# Mutating a minibinder against a Natronomonas nuclease family protein

The target is a bifunctional nuclease family protein from Natronomonas sp.

Target sequence: MDAHIEGVRVAETPTGLAAVVLLGVEESEDVLPIFIGIEEATSIARGQDATDIGRPLTHDLMLDVMEELGGRIERVVVSGLDENTYVADLHIETPRTAAVVDARPSDSLALAARTNADIEIEADVFEAGREAADEYDDLDDVREVMA

Starting minibinder: SETERQRRIRKRVNFARKHLKRLYKGFDDELADLMTLEWLQAPEEEKKDVTLKYFEKQAAKDPEFKERYGEQVEAFRKYVESR

Folding the sequences together gives this model.
């Protein structure tokens, strides 16, 4: 299923500041919520905003290295769910071959946000994890806690 | 409205439970919800300690609480101390 980042949201909890990335699809008003770390949430938002702070972050460095070697990200697929842990496949094109790298959804989405690469969710993964979007409408945008 | 406040509380309780279960996969859902309810009601100045104080109060009041939840309470204490 073709997907997009609907939002990156945060709230305080008893166990600390928590973040969620919400993935939407055209076929439904529901979202796939993926719980991630604050640093990963910040990285996704910076990628969306194309913010240049004059020093490369880890995800920017990853892209610089990949591009120097002639690679580019083709697409990201959220391909599995195992006990509240989502997994992603990072599809990379190179001049010689295509590569698929197992990655955390947070890292893959941070890279996709920077490159405007396609984002996909396997249909069974979306069905298993989908929630009503309004369950997350009272959360703050991650940008409100970014430096 | 009180109905709106109840919906906001439910959404925050659900959010906190999901976050905690990402950190600790076997954490009991009911215990997670109870600790968040206690935390939401606490004054900002007291939020740092309220969850552990809640656990201590329940353990003193209910002998079965420690038996049922002792591992999870200890894991949470270690998590808080490591921050």
């Amino acid at each position: 299923m073709d997907a997009h980042i609907e939002g990156v949201r945060v709230a305080e909890t008893p166990t600390g500041l928590a973040a969620v990335v919400l993935l939407g699809v055209e076929e439904s008003e529901d979202v796939l919520p993926i719980f991630i770390g604050i640093e990963e949430a910040t990285s996704i938002a910076r990628g969306q905003d194309a913010t240049d702070i004059g020093r490369p972050l880890t995800h920017d460095l990853m892209l610089d290295v990949m591009e120097e070697l002639g690679g580019r990200i083709e697409r990201v697929v959220v391909s599995g769910l195992d006990e509240n842990t989502y997994v992603a496949d990072l599809h990379i094109e190179t001049p010689r071959t295509a590569a698929v790298v197992d990655a955390r959804p947070s890292d893959s989405l941070a890279l996709a946000a920077r490159t405007n690469a396609d984002i996909e969710i396997e249909a069974d993964v979306f069905e298993a994890g989908r929630e009503a979007a309004d369950e997350y409408d009272d959360l703050d945008d991650v940008r409100e806690v970014m430096a | 409205s009180e109905t709106e406040r109840q919906r906001r509380i439910r959404k925050r309780v659900n959010f906190a439970r999901k976050h905690l279960k990402r950190l600790y996969k076997g954490f009991d859902d009911e215990l997670a919800d109870l600790m968040t309810l206690e935390w939401l009601q606490a004054p900002e100045e007291e939020k740092k300690d309220v969850t552990l104080k809640y656990f201590e109060k329940q353990a003193a009041k209910d002998p079965e609480f420690k038996e049922r939840y002792g591992e999870q309470v200890e894991a949470f204490r270690k998590y808080v101390e490591s921050r």

All structures and changes in binding described here are computed predictions, not measurements.

## Design 1: H19→A

In the starting binder, our first template, H19 on helix 1 rests against the target's A18 and F35. Due to H19→A, the predicted interaction is reinforced. Alanine keeps only the F35 contact, and binder R22 loses its hydrogen bond to that residue's backbone. Lost contacts hardly explain a gain, though a small nonpolar group may fit here more easily. This becomes the template.

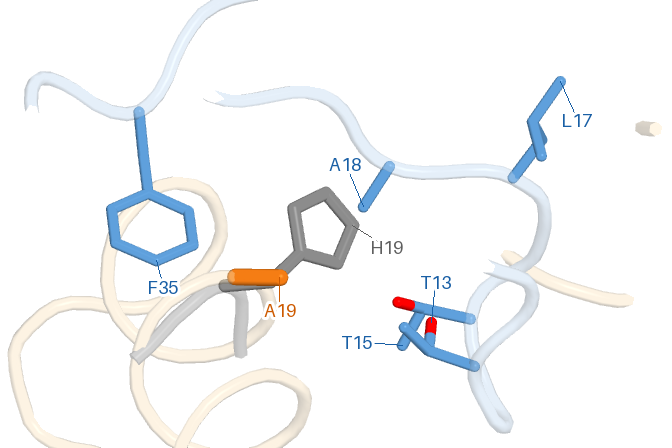
H19→A near target T13, T15, A18 and F35, with the old side chain gray, the new one orange and target residues blue. Throughout, dashed lines are the polar contacts of just the one model drawn; a bond that most other predictions lack is treated as absent in the text.

## Design 2: L20→F

Next door, the binder's L20 just grazes target T15. With L20→F, the predicted affinity stays about where it was. The ring lies against target P14 and T15, and binder R12 picks up target A11, but the extra contact apparently adds little. The template keeps leucine.

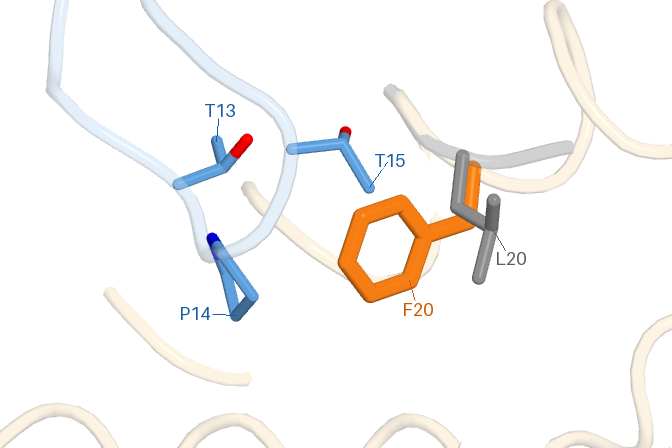
L20→F beside target T13, P14 and T15.

## Design 3: T36→I

T36, on binder helix 2, sits against target P14. The T36→I change seems to hurt badly in the model. Isoleucine still meets P14, but contacts shift along helix 1: binder R12 loses its hydrogen bond to the target's E12 backbone, and binder R22 trades target I36 for a salt bridge with E131. The added bulk may alter how the binder sits. Threonine stays.

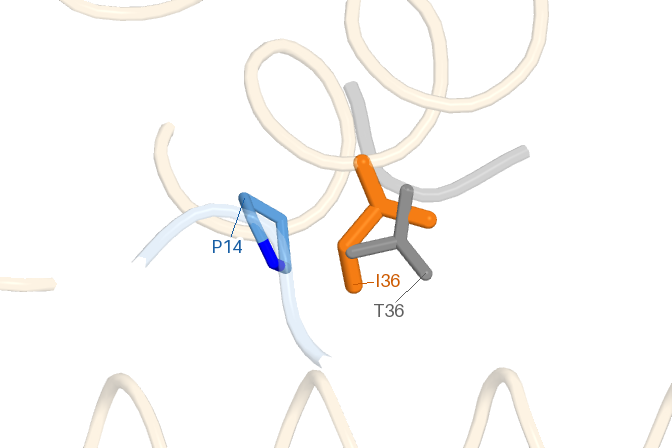
T36→I beside target P14.

## Design 4: R22→F

R22, on binder helix 1, leans on the target's F35 and I36. Due to R22→F, the modelled interaction is strengthened. Phenylalanine touches the same residues, so the gain probably comes from covering a hydrophobic patch without bringing a charge onto it. F22 joins A19 in the template.

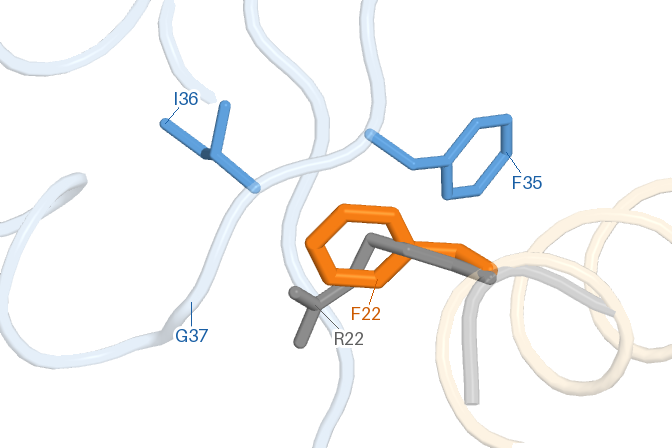
R22→F with target F35, I36 and G37.

## Design 5: K11→T

K11, on binder helix 1, reaches an acidic stretch of the target, hydrogen bonding to the D134 backbone, lying along E135 and pairing with D137. With K11→T, the predicted affinity falls. Threonine only brushes target E135, D138 and L139, and binder F15 loses target Y136. The new side chain is probably too short to reach lysine's polar partners. The template is unchanged.

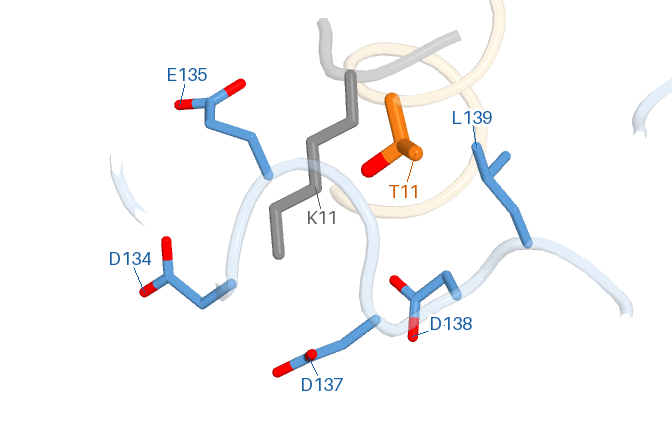
K11→T near target D134, E135, D137, D138 and L139.

## Design 6: F15→R

F15, on binder helix 1, nestles among the target's A11, T13, A18, V20, F35, Y136 and L139. The F15→R change appears to hurt predicted binding. Arginine keeps Y136 and L139, hydrogen bonds to the target's E135 backbone and pairs with D138, but leaves the rest of the pocket. These polar links apparently cannot repay the lost hydrophobic burial, and F15 is retained.

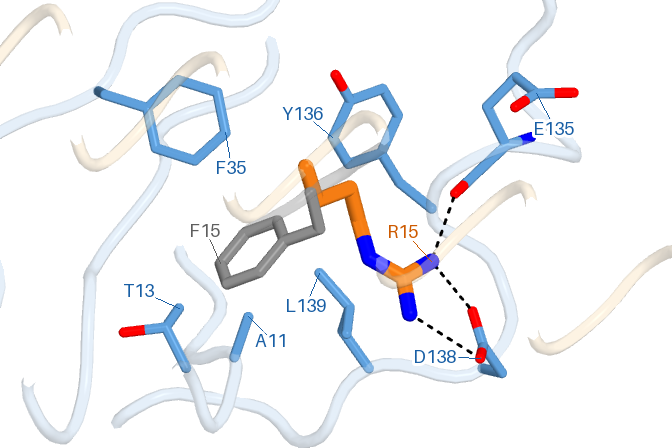
F15→R among target A11, T13, F35, E135, Y136, D138 and L139.

## Design 7: R10→L

R10, on binder helix 1, forms a salt bridge with target E135. After R10→L, the computed interaction is essentially undisturbed. Leucine finds no lasting partner, which suggests the bridge is worth little, as is common for ion pairs exposed to water. The mutation is not carried forward.

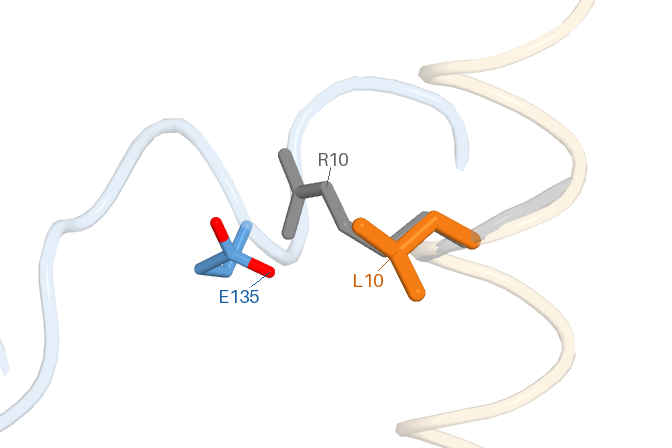
R10→L opposite target E135.

## Design 8: K11→Q

We return to binder K11 and its contacts with target D134, E135 and D137. With K11→Q, the expected affinity holds roughly level. Glutamine preserves the D134 backbone bond and the E135 contact, and hydrogen bonds to D137, which also gains a salt bridge from binder R7. Set beside threonine, this suggests that reach and hydrogen bonding matter more than charge, although R7 may be compensating. The template keeps lysine.

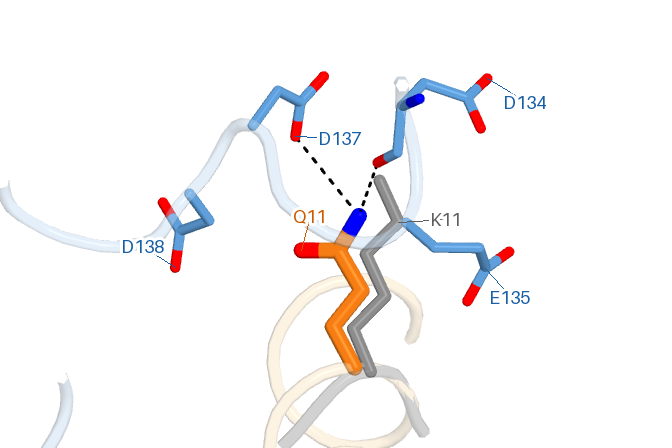
K11→Q alongside target D134, E135, D137 and D138.

## Design 9: W39→I

W39, on binder helix 2, lies across the target's E12, T13 and P14. The W39→I change looks very damaging in the prediction. Isoleucine reaches only P14, and binder T36 loses its hold on that proline. The broad indole probably covers this stretch in a way a short, branched side chain cannot. Tryptophan stays.

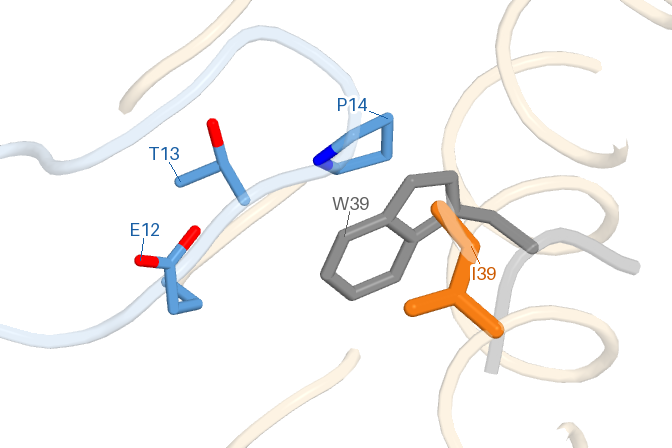
W39→I against target E12, T13 and P14.

## Design 10: K21→Q

K21, on binder helix 1, makes only glancing contact with target N84. Due to K21→Q, the predicted interaction is undermined. Glutamine has no steady partner, and elsewhere binder T51 and F55 let go of target P14 and T15, while binder L23 and F76 move onto T15. That rearrangement may be the cost, though the local contacts do not explain it. The template keeps K21.

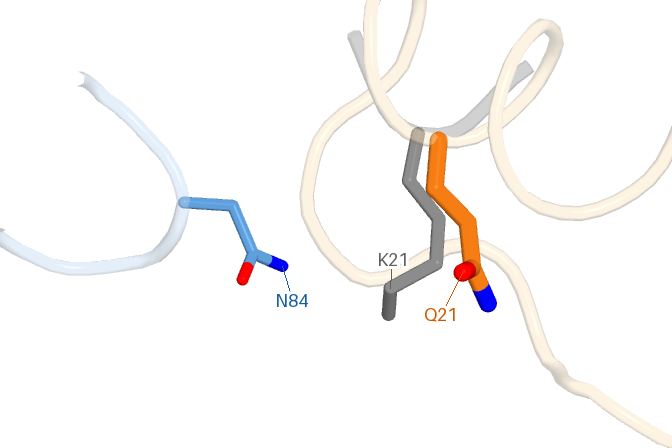
K21→Q near target N84.

## Design 11: F15→W

Binder F15 fills the pocket running from target A18 and V20 to Y136 and L139. With F15→W, the computed affinity falls steeply. Tryptophan touches target A11, Y136, D138 and L139 and bonds to the E135 backbone, but gives up T13, A18, V20 and F35. The larger ring presumably cannot settle where the phenyl does, and the mutation is dropped.

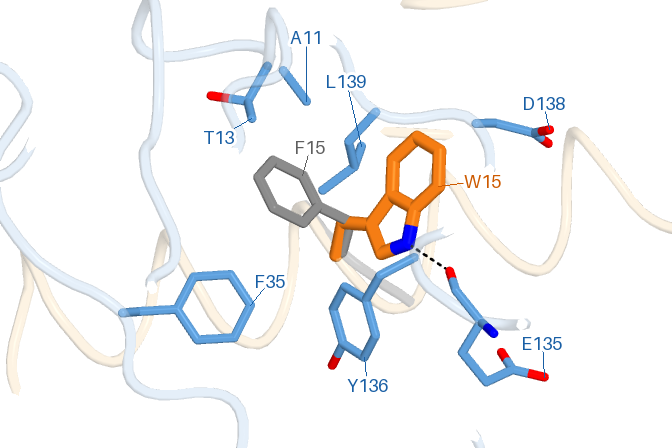
F15→W among target A11, T13, F35, E135, Y136, D138 and L139.

## Design 12: F15→M

Methionine now replaces binder F15 in the same largely nonpolar pocket. The F15→M change seems to hurt modelled binding severely. Target A11, F35, Y136 and L139 remain in contact, but T13, A18 and V20 do not, and binder K18 loses its hydrogen bond to Y136. Hydrophobicity alone looks insufficient: arginine, tryptophan and methionine all point to a need for phenylalanine's shape. F15 stays.

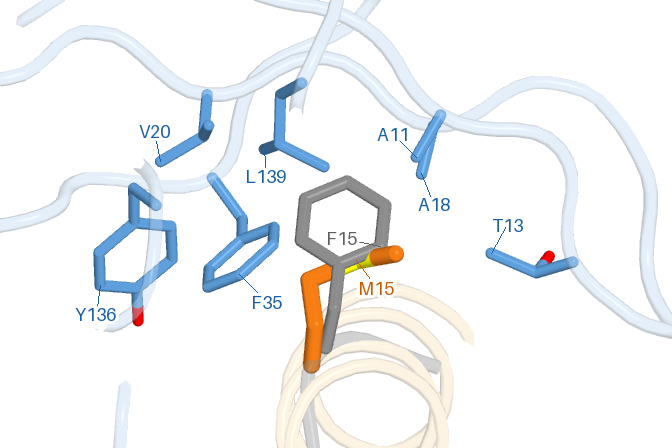
F15→M surrounded by target A11, T13, A18, V20, F35, Y136 and L139.

## Design 13: K18→F

K18, on binder helix 1, runs along target F35, forms a salt bridge with E131 and hydrogen bonds to Y136. Due to K18→F, the predicted interaction is greatly weakened. The ring keeps F35 but makes neither polar link. Lysine probably suits this spot because it combines a nonpolar stem with a charged tip, and it remains in the template.

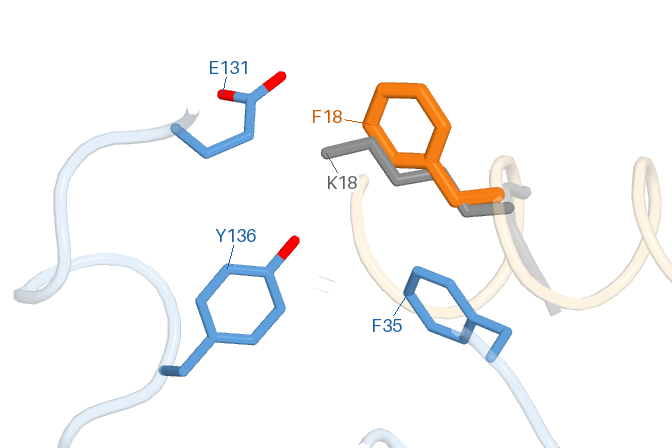
K18→F with target F35, E131 and Y136.

## Design 14: K25→Y

K25, in the binder loop after helix 1, skims target E83. With K25→Y, the modelled affinity drops. Tyrosine touches E83 just as lightly, so the contacts offer no explanation. The template is unchanged.

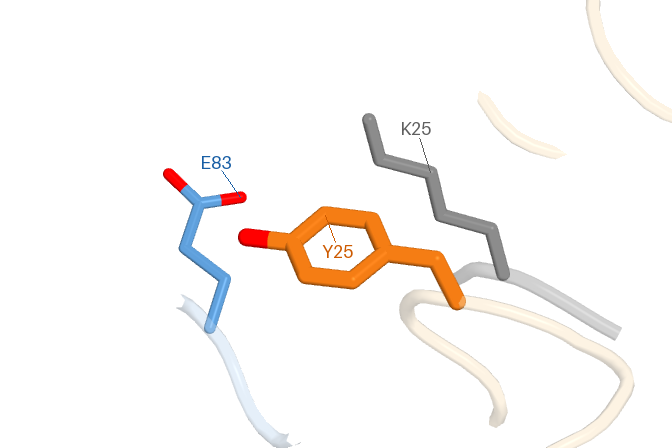
K25→Y near target E83.

## Design 15: F22→L

The template's F22 covers target F35 and I36. The F22→L change seems to do little to predicted binding. Leucine holds F35 and loses I36, suggesting that nonpolar contact with F35 is what counts and that aromaticity is optional. The template keeps F22.

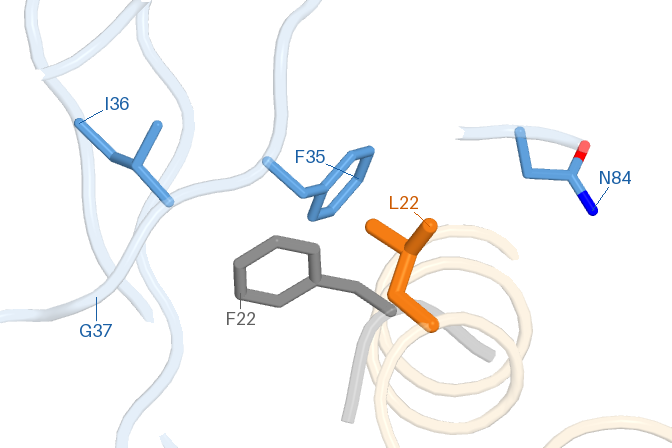
F22→L beside target F35, I36, G37 and N84.

## Design 16: K25→E

This mutation reverses the charge of binder K25, at its faint contact with target E83. After K25→E, the computed interaction is much the same. Glutamate sits close to the like-charged E83 with no evident penalty, perhaps because water screens the pair. Lysine is retained.

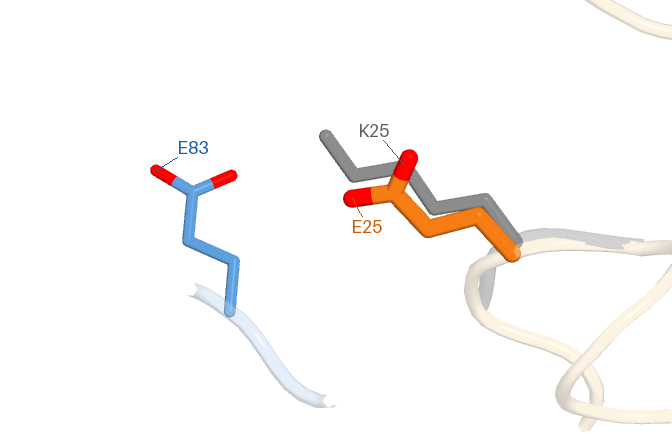
K25→E near target E83.

## Design 17: R12→K

R12, on binder helix 1, hydrogen bonds to the backbone of target E12. With R12→K, the predicted affinity hardly moves. Lysine makes no persistent contact with the target, so that bond appears dispensable. The template keeps arginine.

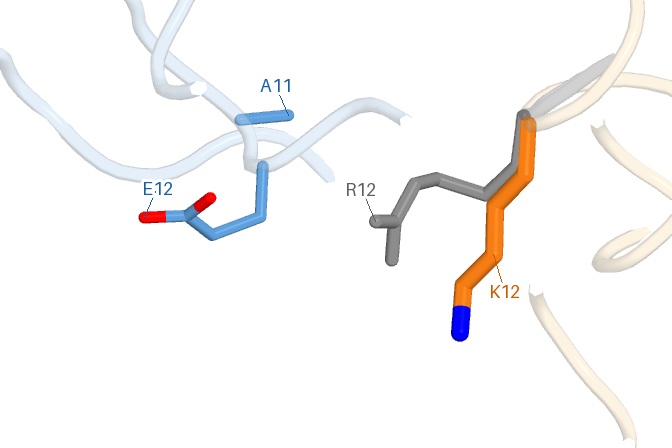
R12→K next to target A11 and E12.

## Design 18: A16→K

A16, on binder helix 1, puts its methyl against target T13. The A16→K change is predicted to hurt a great deal. Lysine keeps T13 and adds target P14 and a bond to the E12 backbone, but binder F15 loses T13 and binder T36 loses P14. The long side chain probably crowds its neighbours off the target loop. Alanine stays.

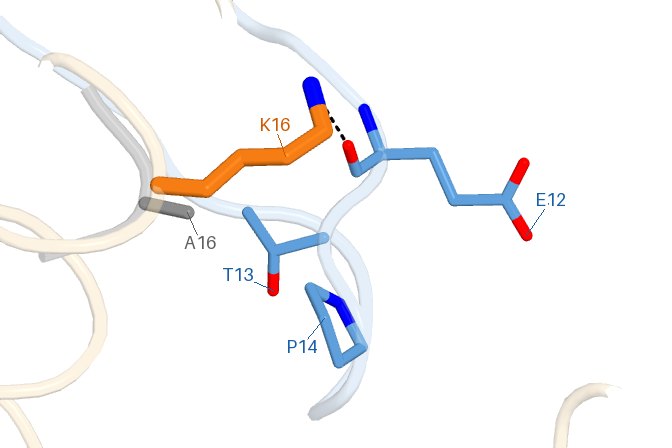
A16→K against target E12, T13 and P14.

## Design 19: M35→V

M35, on binder helix 2, presses on target P14. Due to M35→V, the modelled interaction is severely undermined. Valine scarcely reaches the proline, and binder T51 and F55 lose their packing against target P14 and T15, while binder L20, F76 and Y79 meet T15 instead. Methionine's length may help seat this loop, and valine is also less comfortable in a helix. The mutation is dropped.

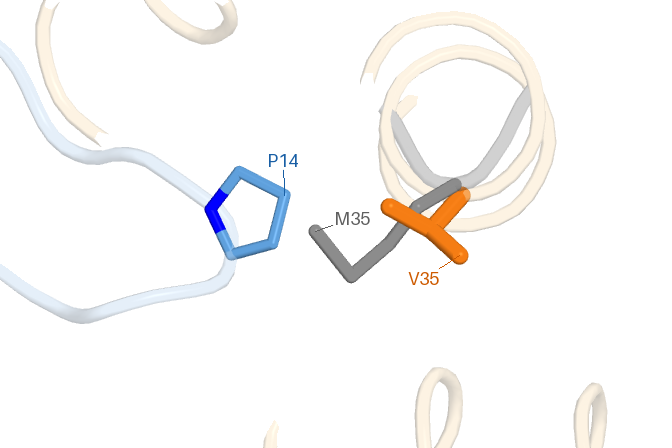
M35→V beside target P14.

## What the target wants from a binder

The best design overall is design 4, which carries H19→A and R22→F. It is predicted to bind far better than the starting binder, and its interface is modelled with confidence.

Final sequence: SETERQRRIRKRVNFARKALKFLYKGFDDELADLMTLEWLQAPEEEKKDVTLKYFEKQAAKDPEFKERYGEQVEAFRKYVESR

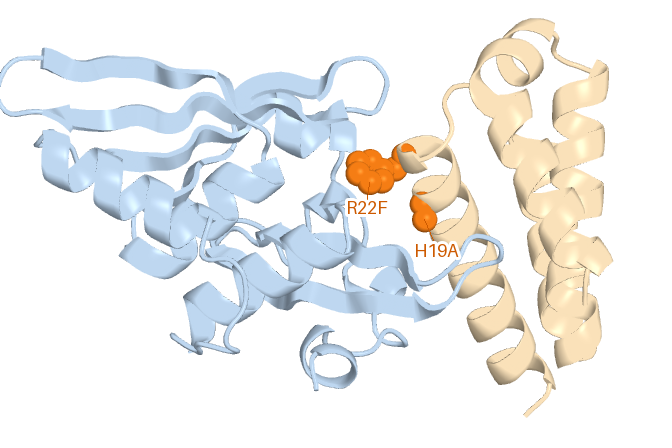
The whole final complex, with the target pale blue, the binder pale orange and the side chains from H19→A and R22→F as orange spheres.

The predictions favor a helix 1 that places phenylalanine at binder position 15, in the pocket lined by the target's A11, A18, V20, F35, Y136 and L139. Against target F35, they favor a small residue at binder position 19 and a hydrophobic one, phenylalanine or leucine, at 22. The useful polar side chains are long: lysine at 18 for target E131 and Y136, and lysine or glutamine at 11 for target D134 and D137.

Around the target's T13–P14–T15 loop, the predictions favor keeping the binder's small A16, long M35, compact T36 and broad W39. Binder positions 10, 12 and 20 tolerate the substitutions tried. Light contact does not guarantee freedom, however, since glutamine at 21 and tyrosine at 25 both lower predicted affinity, while glutamate at 25 is tolerated.

The main things to avoid in the binder are replacing the phenyl ring at 15, removing the charged tip at 18, adding bulk at 16 or 36, and shortening 11, 35 or 39. In these models, new hydrogen bonds and salt bridges do not make up for a poorer fit in the pocket or around the loop.